# A nanobody against a type I restriction-modification specificity protein

This site asks a binder to handle two kinds of chemistry at once. Proline-rich loops offer nonpolar rings interspersed with charges and backbone groups that need partners if buried, while a neighboring helix presents hydrophobic side chains. The target is a type I restriction-modification DNA specificity domain-containing protein from unclassified Bacteroidota, possibly just one domain of it.

Target: MQNLIKISDLFEVKYGVNLELVHIEECKSTDYNAVPFVSRSEKNNGVSAFVEKIIDIDPNPGNTLSVAGGGSVLSTFYQPIPYYSGRDLYYLIPKREMKVAEMLFYAKCISSNKYKYNYGRQANKTLKEILIPKNMNENEVFVFSKSINFIETYMNQIYKNLRR

Starting nanobody: EVQLVESGGGLVRAGGSLRLSCAASLRSSTLSIIKMGWFRQDPGKEREFVAAIVWAIGVTSYPDSVKGRFTISKDNARNAVYLQMNNLKPEDTAVYYCAVNVETRGSRSQAAYWGQGTQVTVSS

All structures and binding outcomes here are in silico predictions, not measurements. Numbering runs sequentially along each chain rather than by an antibody scheme. Edits are always on the binder, and each mutant is built from and compared with the working design, the best so far.

At the start, binder K35, F39, F49, A52 and N101 surround target Y32. The binder's CDR2 reaches target P80, I81 and the helix, while CDR3 lies along the target's D58–G62 loop.

## CDR3 and its CDR1 neighbors

T104K+R105K ranks higher than the start and becomes the working design. Neither original CDR3 residue holds a steady contact, nor does K104, but K105 forms a salt bridge with target E97. Binder Q110 also trades packing on target P59 for a hydrogen bond to its backbone. The new charge pair is a plausible source of the gain, although the edits are not tested separately.

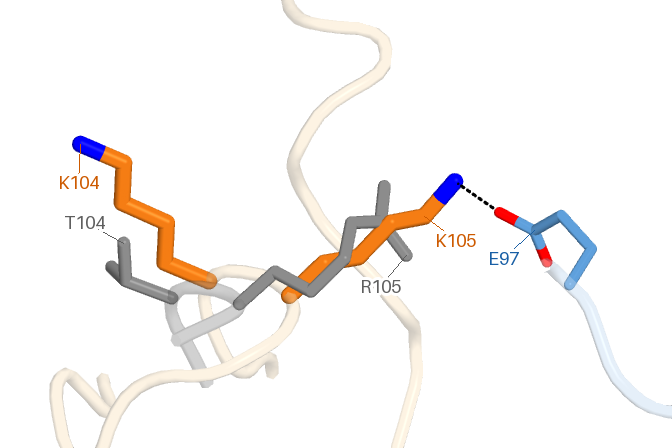
T104K+R105K near target E97, with old side chains in gray, new ones in orange and target residues in blue. Here and below, any dashes link polar atoms that lie close in one sampled model; the text goes by what most predictions agree on, which may be fewer bonds.

G37A+E103D is predicted to bind far worse. In CDR3, E103 packs on target P61 and hydrogen-bonds to the G62 backbone, whereas the shorter D103 only grazes target K53. In CDR1, A37 loses glycine's marginal touch on target Y32. Binder R108 and Q110 also lose their hydrogen bonds to the target loop's backbone. Keeping the charge without the reach may be insufficient, though G37A could share the blame.

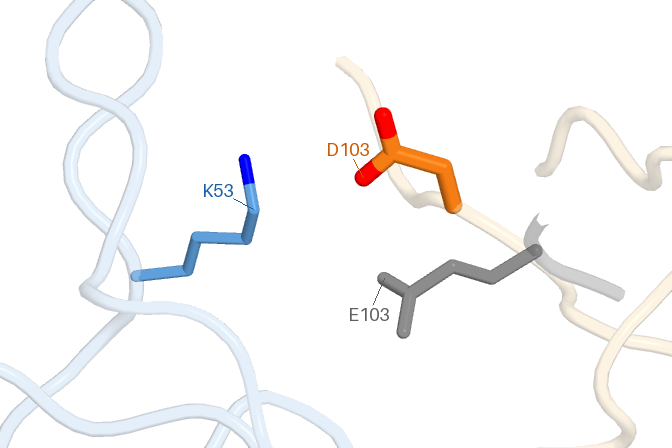
E103D near target K53, with the old binder laid onto the new pose.

M36F+G37S ranks lower. Both CDR1 positions go from brushing target Y32 to having no steady contact. Binder W114 picks up packing on that tyrosine, but K35, F49 and A52 lose theirs, suggesting that added bulk here disturbs the cradle around the ring.

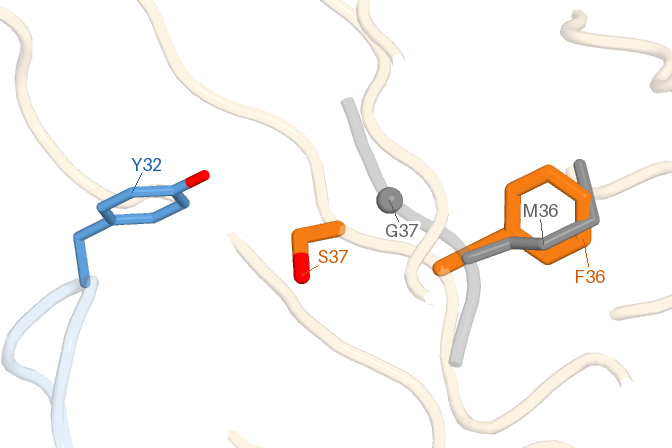
M36F+G37S beside target Y32.

## CDR2 and the hydrophobic patch

With I57R+S107R, the design ranks far lower, and the model cannot place it confidently. Binder I57 normally sits against target P80, V100 and M155, while S107 in CDR3 only skims target P61. Burying arginine's charge in that nonpolar patch would be costly, but the effect of the second arginine cannot be separated out.

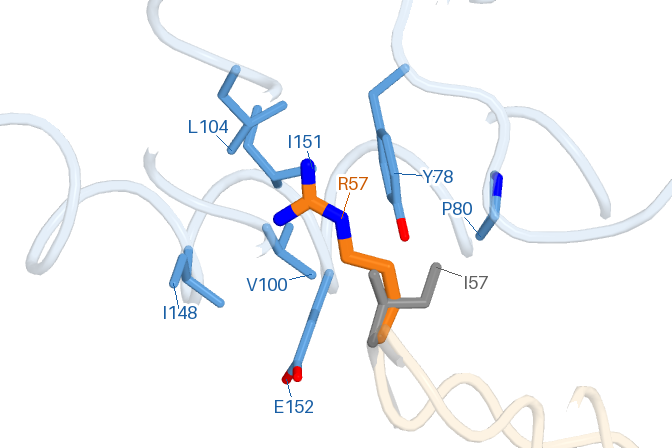
I57R laid onto the earlier design's pose, among target Y78, P80, V100, L104 and I151.

I57V ranks about level and is not kept. Valine retains target P80 and exchanges target V100 and M155 for I151, while binder Q110 regains packing on target P59. The patch appears to accept either branched hydrophobic side chain.

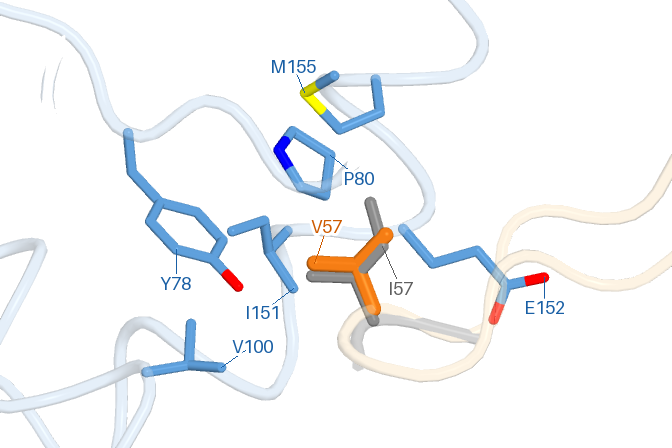
I57V with target P80, V100, I151 and M155.

## Around target Y32

Predicted binding is far worse for K35W+E103T, which has no reliable pose. K35, in CDR1, ordinarily packs on target Y32 and hydrogen-bonds to its backbone, and E103 bonds to the backbone of target G62. Two separate anchors change together, so either edit could be responsible.

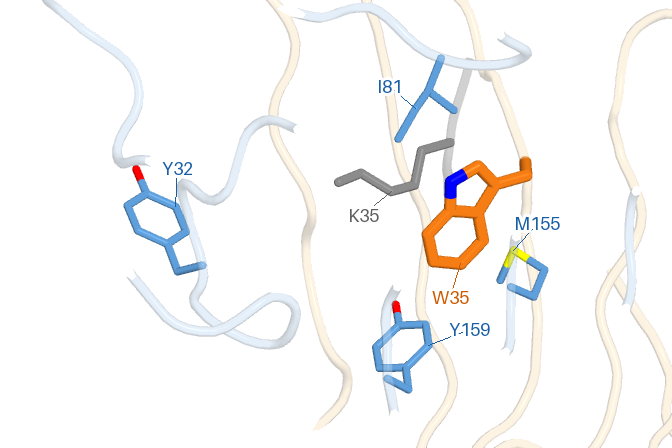
K35W with target Y32, I81, M155 and Y159.

K35I+V100W also ranks far lower, and its placement is uncertain. Isoleucine lacks the amine that lysine offers to the target Y32 backbone. Tryptophan may also crowd the spot where binder V100, in CDR3, only just meets that tyrosine.

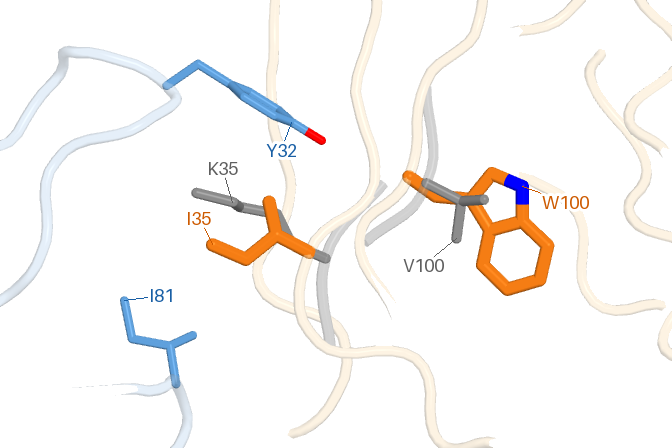
K35I+V100W laid onto the earlier design's pose, near target Y32 and I81.

K35M+I57V is predicted to bind much worse, again without a dependable pose. Because I57V alone makes little difference in the hydrophobic patch, suspicion falls on the loss of lysine at target Y32.

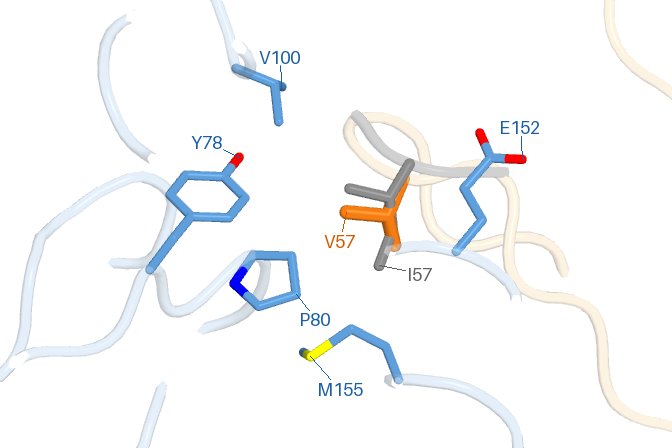
I57V laid onto the earlier design's pose, near target P80, V100 and M155.

K35M alone ranks far lower and likewise leaves the pose unresolved. Methionine approximates lysine's long, flexible chain but has no charge and cannot donate a side-chain hydrogen bond. The likely requirement is therefore the amine bonding to the target Y32 backbone, a reading that also fits the tryptophan and isoleucine mutants.

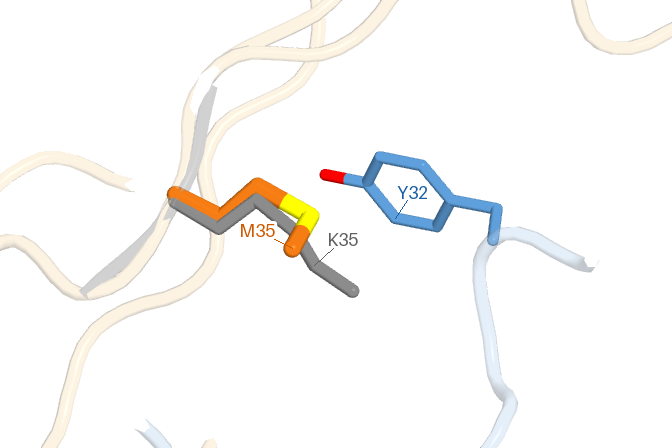
K35M laid onto the earlier design's pose, beside target Y32.

N101V is predicted to bind better and becomes the working design. N101, in CDR3, packs on and hydrogen-bonds to target Y32, while valine makes no steady contact. The pose shifts: binder A56 now packs on target P80, and binder I57 gains target I81 and bonds through its own backbone to target N156. In exchange, binder I34 leaves target I81, and Q110 loses target P82 and its bond to the P59 backbone. Releasing one contact apparently lets CDR2 seat more favorably.

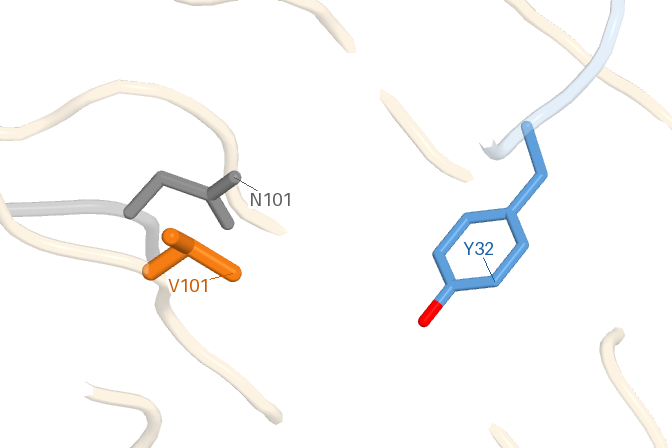
N101V beside target Y32.

## The target's D58–G62 loop and helix

E103T+R108L ranks far lower, with no trustworthy placement. Binder R108 lies across target V17, P59 and N60 and hydrogen-bonds to the D58 backbone. Leucine cannot make that bond, and threonine is probably too short to replace E103 at target G62, so CDR3 may lose its hold on both ends of the loop.

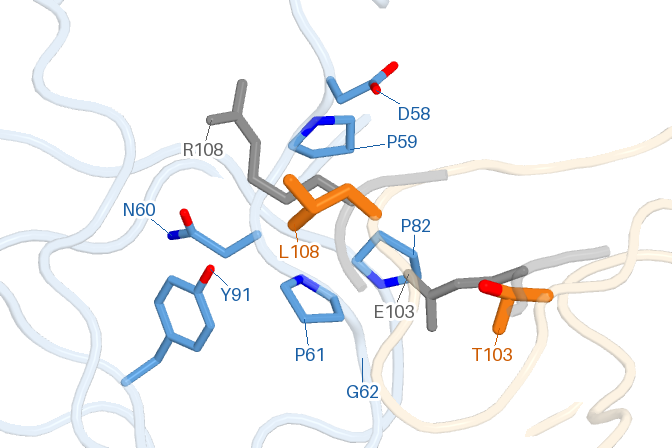
E103T+R108L along target D58–G62, with P82 and Y91.

G58Y+S109R is predicted to bind far worse. Both positions start with only glancing contacts. Y58, in CDR2, packs on target E152 and bonds through its backbone to E152 and N156, while R109, in CDR3, forms a salt bridge with target D58. However, binder I57 loses target I81 and N156, and R108 loses its bond to the target D58 backbone. The new contacts seem to displace more valuable ones.

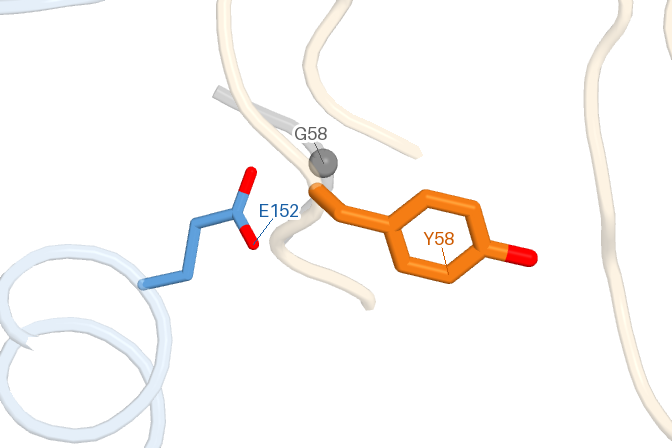
G58Y near target E152, with the old binder laid onto the new pose.

For G58L+E103Y, the ranking is far lower and no convincing pose emerges. Leucine adds bulk where glycine lies close to target E152 and N156, and tyrosine replaces the carboxylate that bonds to the target G62 backbone. Crowding and a lost hydrogen bond are both possible causes.

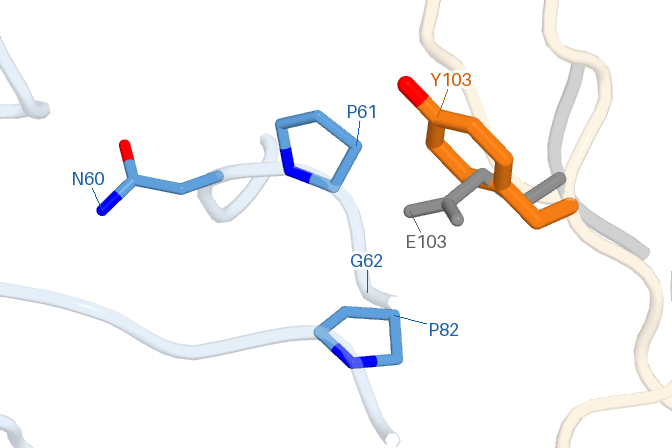
E103Y with target N60, P61, G62 and P82.

I57V, now on the N101V background, leaves predicted binding essentially unchanged and is not adopted. Valine gives up target P80 and I81 but keeps M155, Y159 and the backbone bond to N156. Binder R108 gains contacts with target P59 and P61 as Q110 leaves P59. Again, a slightly smaller hydrophobic residue seems adequate.

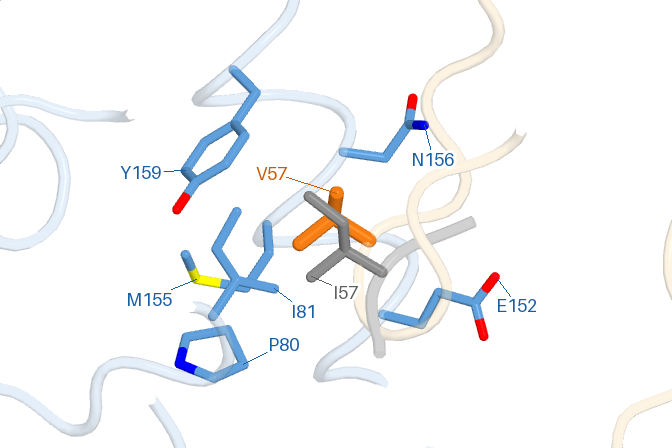
I57V with target P80, I81, M155, N156 and Y159.

Q110W ranks far lower. At this CDR3 position glutamine packs on target P59, and tryptophan extends that to K53 and P82. Yet binder V59 loses target Y159, and R108 loses its bond to the target D58 backbone. The large ring may gain local packing by pushing other parts of the binder out of position.

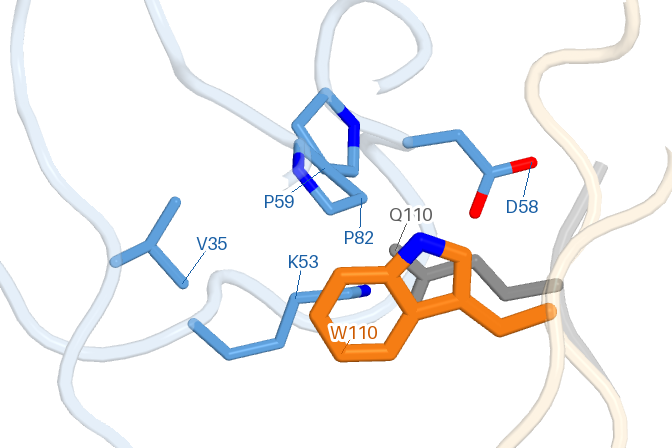
Q110W among target K53, D58, P59 and P82.

## CDR1 and target P82

T30R+I34V ranks higher and becomes the working design. Position 30 has no steady contact before or after, and V34 packs on target P82 just as isoleucine does. Binder Q110 gains packing on target D58 and a hydrogen bond to it through its own backbone. The edited residues' contacts do not explain the gain, and neither edit can be credited alone.

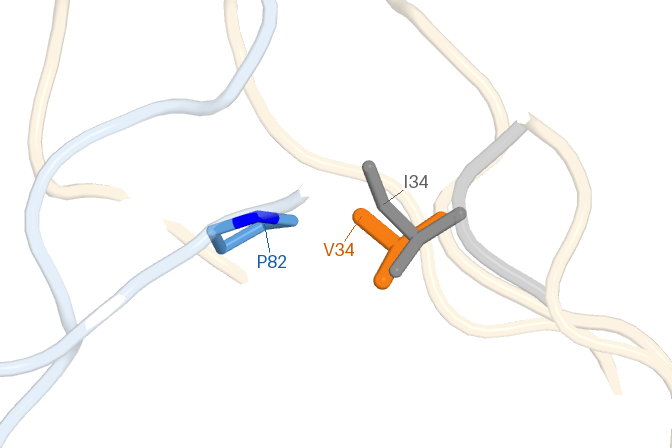
I34V against target P82.

## What this target wants

The best design overall carries T30R+I34V+N101V+T104K+R105K. It is predicted to bind far better than the start, with a confidently modelled interface.

Final nanobody: EVQLVESGGGLVRAGGSLRLSCAASLRSSRLSIVKMGWFRQDPGKEREFVAAIVWAIGVTSYPDSVKGRFTISKDNARNAVYLQMNNLKPEDTAVYYCAVVVEKKGSRSQAAYWGQGTQVTVSS

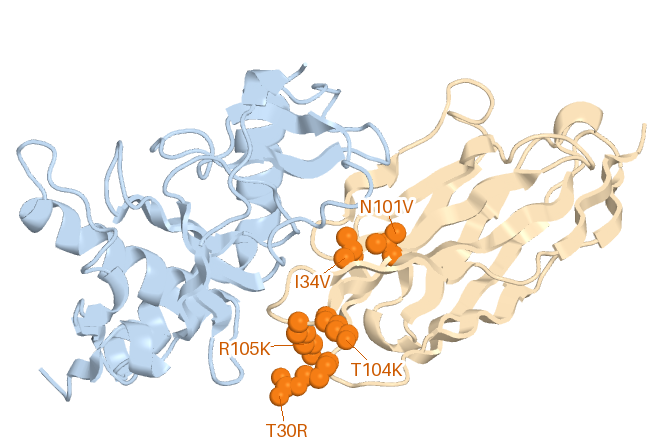
The final complex, with the target in pale blue, the binder in pale orange and side chains that differ from the start as orange spheres.

The predictions favor polar side chains long enough to reach the target's loop backbone. Binder K35 at target Y32 is the clearest case. E103 at target G62 and R108 at target D58 also look worth keeping, although they are only edited alongside other positions. The salt bridge from K105 to target E97 is less certain, since it is not among the final contacts.

Hydrophobic packing completes the modelled interface. Binder F39 and F49 flank target Y32, helped by S61, which also bonds to the target T30 backbone. Binder V34, V54 and A56 cover target P80–P82. Position 57 suits isoleucine or valine and, with V59, meets the helix at target M155 and Y159. Valine is favored over asparagine at 101, despite giving up a hydrogen bond.

The predictions argue against nonpolar replacements for K35 and tryptophan in place of Q110. On the weaker evidence of paired edits, they also disfavor charge at binder position 57 and added bulk at 36, 37 or 58. Extra contacts are a poor trade here when they cost the existing bonds to the target's backbone.